Q: What surface does this minibinder cover on its target, the bacterial large ribosomal subunit protein bL21?

The target sequence is: MFAIIETGGKQIKVEEGQEIFVEKLDVNEGDTFTFDKVLFVGGDSVKVGAPTVEGATVTATVNKQGRGKKITVFTYKRRKNSKRKKGHRQPYTKLTIDKINA

The 64-residue starting design is: DEEEIRELIAKIYKLLRELARVGGDRSMIKQIRQEVKKNSSRAYLENIYKVLKILLEDMKEANQ

Predicted starting complex, target first:
């Protein structure tokens, strides 16, 4: 069984036990978080949202708040080392999917 | 308005055929076809279209 959720303006396919990375959420590490925008549930029976599946949720445990997604960019300008002024990386929240409630 | 819905349904059936071709779950594909036949609401069909694009992309990555 899997679900497709919407968070941070993006759609993500998730399964129970999966680790996912999403746009930063205002949560603490160790918290339980509930995704309530479920667009689709796949498995033995299919549920399709219009636009969301009513009553469907996905619960997850917050593993980590972090930064780390880099975009590889080819540029003609090379800057010297220690570019802390450009060290800002996209914040993310890492979660483990606990249960798909459909 | 009716032309747009017909085009959307045609795009959906095309994605379902492609999903089947790349090894998508046949039982799920059949159920989605039934949902398209039962409900021609624009919001419902647009959601199905979006979902199928995600599933197809997921299958293509898994096949690499």
């Amino acid at each position: 069984m899997f679900a497709i959720i919407e968070t941070g303006g993006k759609q993500i396919k998730v399964e129970e036990g999966q680790e996912i990375f999403v746009e930063k959420l205002d949560v603490n590490e160790g918290d339980t978080f509930t995704f309530d925008k479920v667009l689709f549930v796949g498995g033995d029976s299919v549920k399709v949202g219009a636009p969301t599946v009513e009553g469907a949720t996905v619960t997850a445990t917050v593993n980590k708040q972090g930064r780390g997604k880099k975009i590889t960019v080819f540029t003609y300008k090379r800057r010297k080392n220690s570019k802390r002024k450009k060290g800002h990386r996209q914040p993310y929240t890492k979660l483990t999917i606990d249960k798909i409630n459909a | 308005d009716e032309e747009e819905i017909r085009e959307l349904i045609a795009k959906i059936y095309k994605l379902l055929r492609e999903l089947a071709r790349v090894g998508g779950d046949r039982s799920m594909i059949k159920q989605i076809r039934q949902e398209v036949k039962k409900n021609s609401s624009r919001a419902y069909l647009e959601n199905i279209y979006k979902v199928l694009k995600i599933l197809l992309e997921d299958m293509k990555e898994a096949n690499q």

A: It covers strand residues F2, I4, E6, Q11, K13, L39 and F40 of the target, plus much of the loop from G43 to P51. The binder meets them with its second and third helices. All structures and binding effects here are model predictions, so experiments might show something different.

Q: In terms of binding, is I54H an improvement or a regression over the starting design?

A: A predicted regression. I54, on the binder's third helix, rests against target I4 and Q11. Histidine trades those contacts for a hydrogen bond to target E6, and the binder shifts, losing hydrogen bonds to the target backbone at D44 and L39. The new bond apparently cannot make up for the disturbed fit.

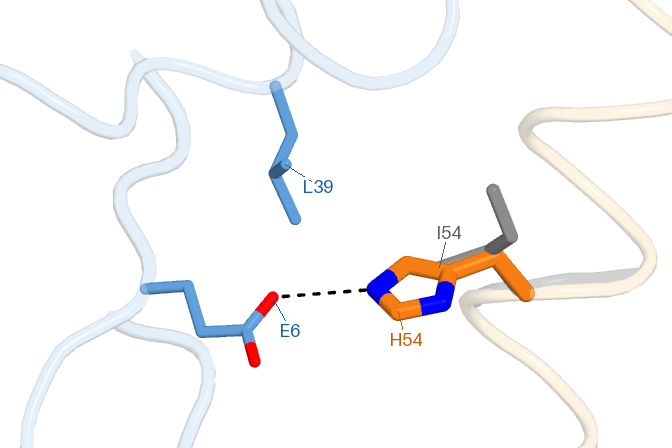
I54H near target E6 and L39, with the old binder laid onto the new pose, the old side chain gray, the new one orange and target residues blue. Dashes in these pictures mark polar contacts in a single prediction; the text counts only contacts that most of the models share.

Q: Is binding preserved in the I54D mutant?

A: No, it is predicted to fall sharply, and the binder has no reliable placement. Aspartate is short and charged, probably a poor substitute for isoleucine against the hydrocarbon side chain of target I4.

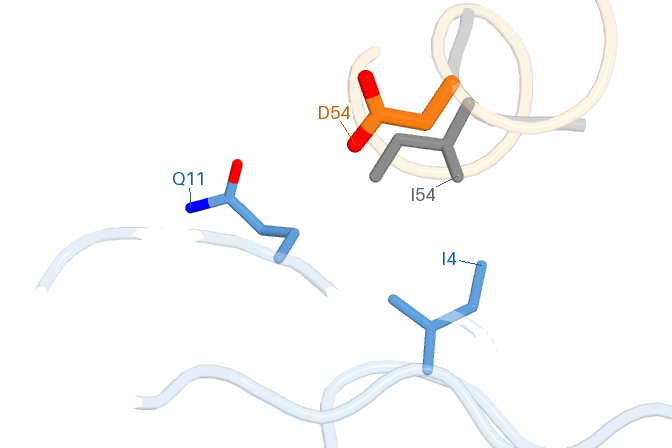
I54D laid onto the earlier design's pose, with target I4 and Q11.

Q: Would D58E make a stronger or a weaker candidate?

A: Neither; it seems equivalent in the predictions. Binder D58, farther along the third helix, touches target K13 and forms a salt bridge with it. Glutamate keeps both interactions, which suggests that the charge pair can accommodate a longer side chain. The design keeps D58.

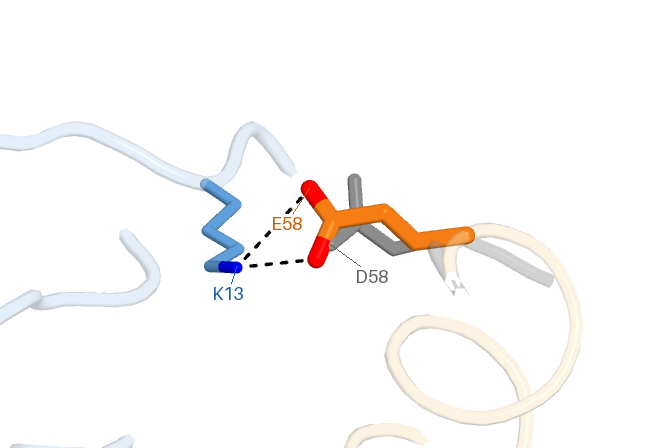
D58E beside target K13.

Q: Is M28T a step forward or back?

A: Neither; its computed binding is on par. M28, on the binder's second helix, lies against target F2, F40 and V46. Threonine gives up F2 but adds a hydrogen bond to the target backbone at G43, as do binder S27 and Q31. Meanwhile, binder N47 loses some of its backbone bonds. Gains and losses seem to cancel, and M28 stays.

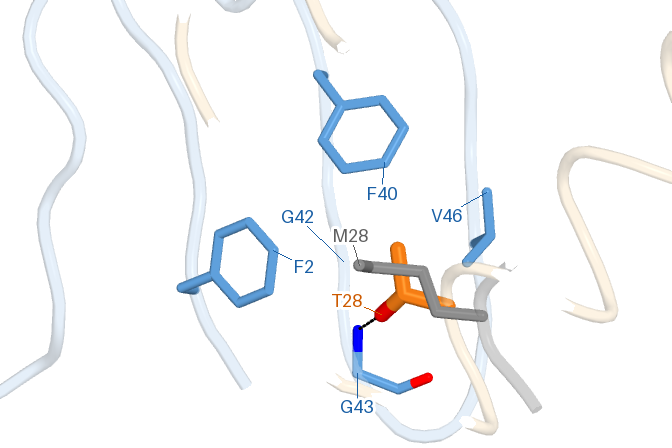
M28T with target F2, F40, G42, G43 and V46.

Q: Does binding hold up with I54N?

A: No, the modelled loss is large. Asparagine still touches target Q11 but no longer I4. The binder moves, its Q31 loses the bonds to target D44 and V46, and a new salt bridge from binder D25 to target K13 does not rescue it. Since asparagine is neutral, lost nonpolar packing may be enough to cause trouble here, even without a charge.

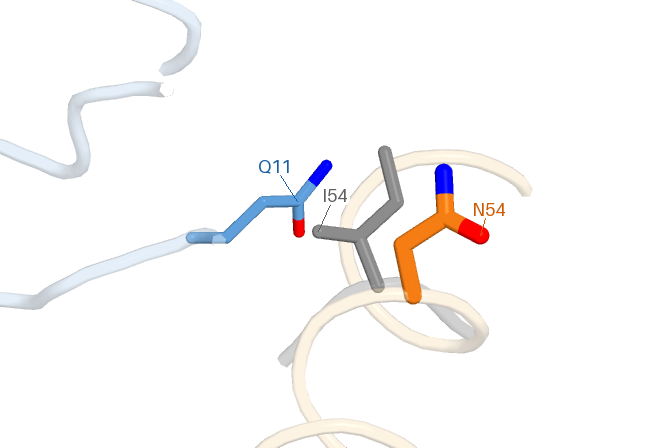
I54N near target Q11, with the old binder laid onto the new pose.

Q: Would Q31M bind more strongly or more weakly?

A: About equally, the predictions suggest. Q31, on the binder's second helix, hydrogen-bonds to the target backbone at D44 and V46. Methionine cannot make those bonds, but it lies along target D44, S45 and V46, and that packing may compensate. The mutation is not carried forward.

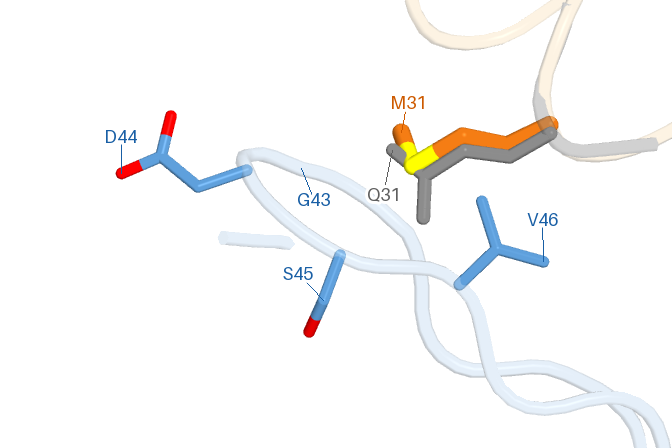
Q31M with target G43, D44, S45 and V46.

Q: Is I54E an improvement or a regression?

A: A large predicted regression, with no dependable bound arrangement. Glutamate reaches farther than aspartate, but it presumably brings the same problem: a charged group where isoleucine covers target I4.

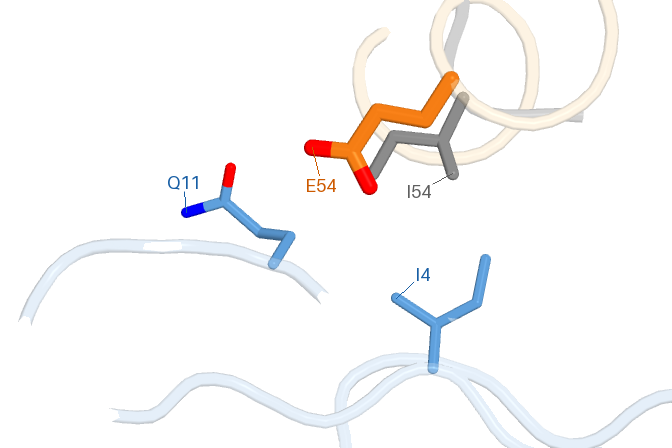
I54E laid onto the earlier design's pose, with target I4 and Q11.

Q: Does the E61A mutant preserve binding?

A: Yes, predicted binding is essentially preserved. Position 61 is near the end of the binder's third helix, and neither glutamate nor alanine makes lasting contact with the target. With nothing gained, E61 stays.

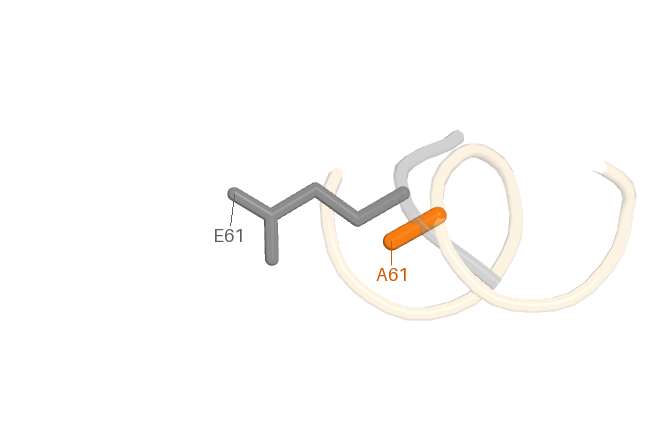
E61A, with no target residue close enough to draw.

Q: Is K38R a stronger or a weaker candidate?

A: Neither, as modelled. This second-helix mutation keeps the positive charge, and neither side chain steadily engages the target. It is left out.

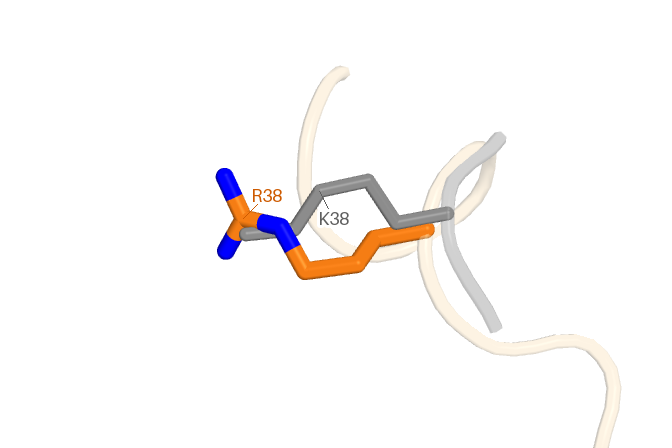
K38R, with no target residue within drawing range.

Q: Does Q31W improve on the best design so far or fall behind it?

A: It falls behind in predicted binding. Tryptophan leans on target V46 and V48 but gives up glutamine's backbone hydrogen bonds, and binder V51 loses touch with target I4. Methionine drops the same bonds without a penalty, so the likelier problem is fitting a bulky, rigid ring against this loop.

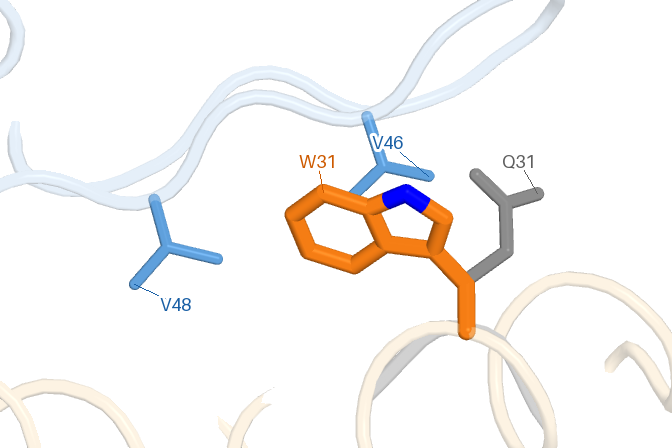
Q31W near target V46 and V48, with the old binder laid onto the new pose.

Q: Is binding maintained with V51H?

A: No, it is expected to drop steeply, and no trustworthy pose emerges. V51, on the binder's third helix, sits against target I4 and F40. Histidine is both larger and more polar, which probably suits that hydrophobic patch badly.

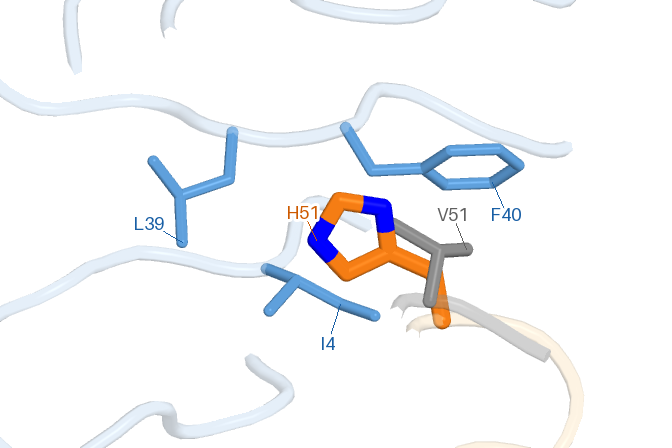
V51H with target I4, L39 and F40.

Q: Would K60E strengthen or weaken binding?

A: Neither, it seems from the predictions. The charge reverses, but this third-helix position has no consistent target contact before or after, which may be why it matters so little. The binder keeps K60.

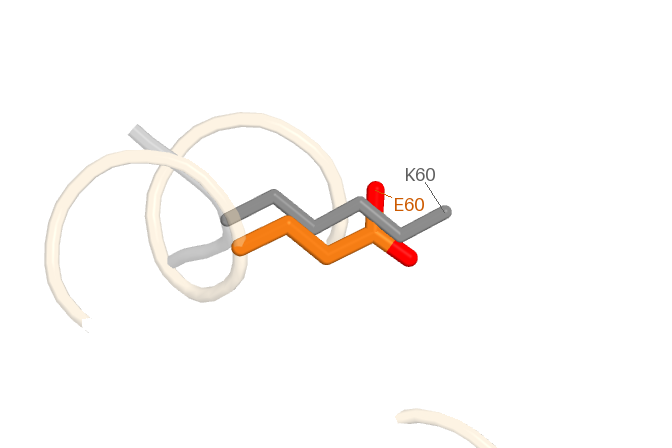
K60E, with no target residue near enough to show.

Q: Is K37R a gain or a loss?

A: Neither; it is computed to perform on par. Neither lysine nor arginine holds a target contact from this spot on the second helix. Binder E35 picks up a contact with target V48, without evident benefit. The starting design remains the best design so far.

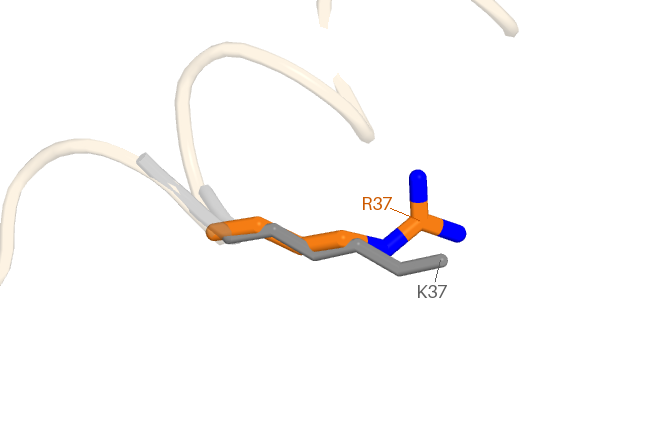
K37R, with no target residue close enough to appear.

Q: Is binding preserved with V51F?

A: No, predicted binding is reduced. Phenylalanine keeps valine's contacts with target I4 and F40 and adds L39. However, binder M28 loses target F40, binder I54 loses target Q11, and binder N47 loses its bond to the target's L39 backbone. The ring seems to suit the patch better than histidine does, but its bulk may unsettle the surrounding contacts.

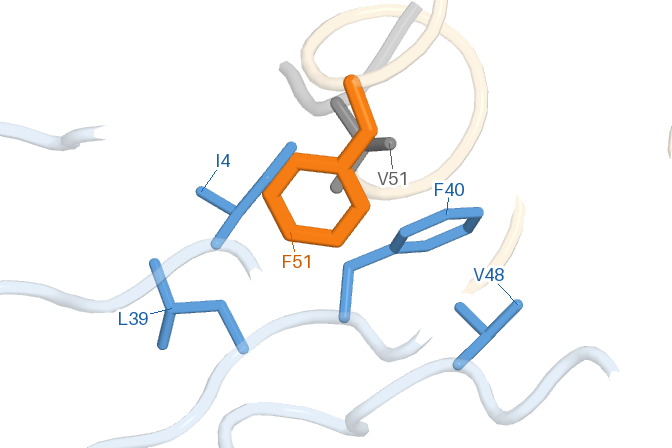
V51F with target I4, L39, F40 and V48.

Q: Would the K30A mutant be stronger or weaker?

A: Neither; its modelled binding is equivalent. This second-helix position has no stable target contact with either side chain, and the rest of the interface is unchanged. K30 is retained.

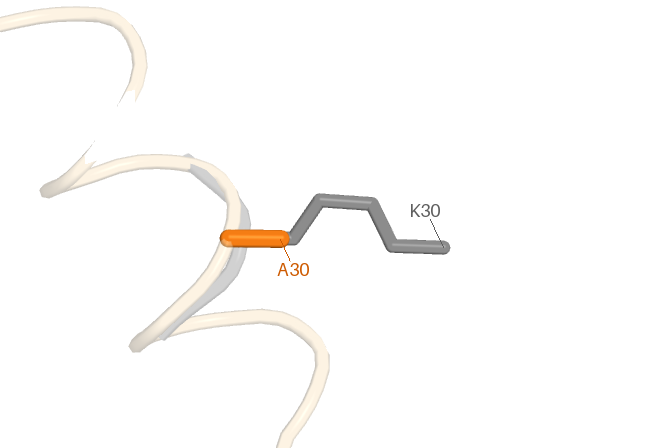
K30A, with no target residue near enough to draw.

Q: Is Y44F an improvement or a regression?

A: A predicted improvement, and it becomes the best design so far. Y44, on the binder's third helix, lies against target V48, G49 and A50. Phenylalanine lacks only the hydroxyl and keeps V48 and A50. No new contact explains the gain, though a less polar ring may better suit these nonpolar loop residues.

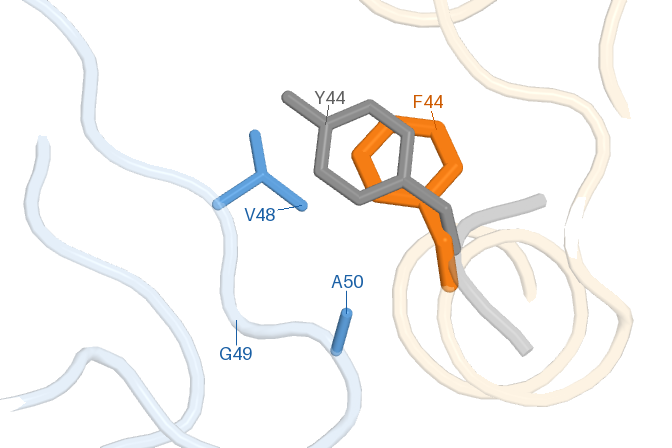
Y44F with target V48, G49 and A50.

Q: With Y44F in place, does N47F preserve binding?

A: No, computed binding is greatly reduced. N47, on the binder's third helix, hydrogen-bonds to the target backbone at L39, G49 and P51, linking it to both strand and loop. Phenylalanine touches target L39 and V48 but cannot form those bonds, and binder F44 loses target A50. A small polar side chain seems to be what this site needs, and N47 stays.

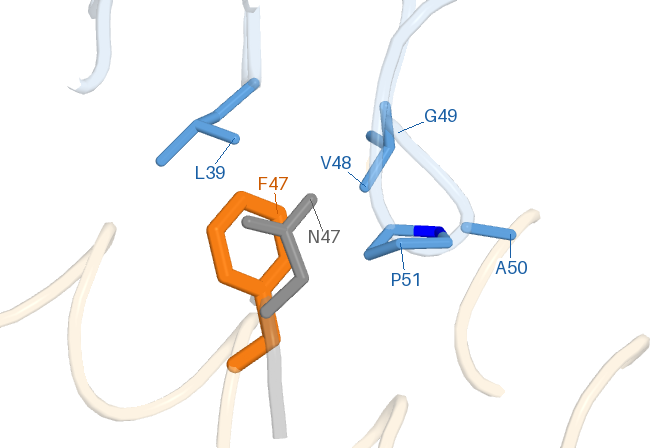
N47F with target L39, V48, G49, A50 and P51.

Q: Would adding I48T to the Y44F design make a stronger or a weaker candidate?

A: Stronger, the predictions suggest, and it is kept. In the Y44F design, I48 on the binder's third helix contacts target F40 and V48. Threonine only grazes V48, while binder V51 gains a contact with target L39. The smaller side chain may let the helix settle differently, but the contacts do not fully explain the benefit.

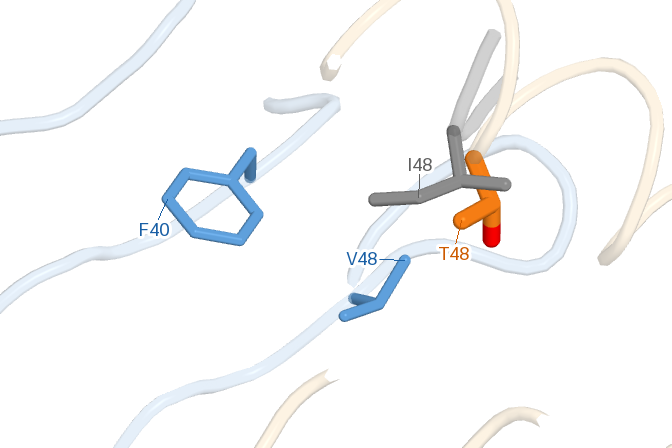
I48T with target F40 and V48.

Q: Which design is best overall?

A: Y44F/I48T, which is predicted to bind far better than the starting design and has a confidently modelled interface.

Its sequence is: DEEEIRELIAKIYKLLRELARVGGDRSMIKQIRQEVKKNSSRAFLENTYKVLKILLEDMKEANQ

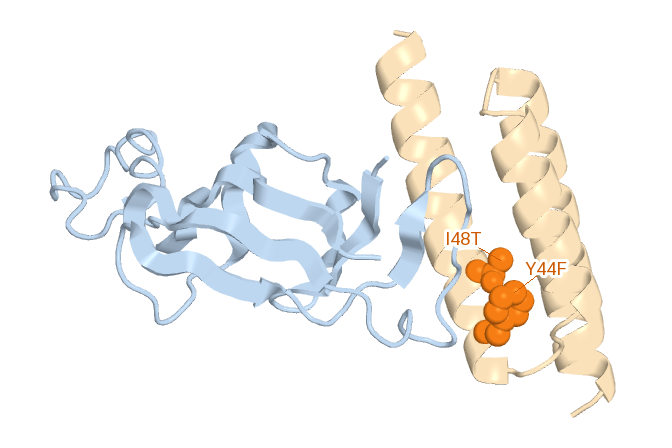
The whole final complex, with the target pale blue, the binder pale orange and the side chains changed by Y44F/I48T as orange spheres.

Q: What does this target want from a binder?

A: The predictions favor nonpolar cover for target F2, I4, L39 and F40, supplied by binder M28, I32, V51, I54 and L55. Position 51 does best with compact valine, and position 54 with isoleucine. Against the target loop, they favor phenylalanine over tyrosine at binder position 44 and, alongside it, threonine over isoleucine at 48.

They also favor polar groups that have partners. Binder N47 and Q31 bond to the target backbone, although methionine serves equally at 31, as threonine does at 28. Either acidic residue at binder position 58 pairs with target K13, and in the final design binder K50 pairs with target E6.

The changes to avoid, by these predictions, are polar or charged residues at binder position 54 and bulky rings at 31, 47 or 51. The mutations at 30, 37, 38, 60 and 61, which lack steady target contacts, offer no expected gain.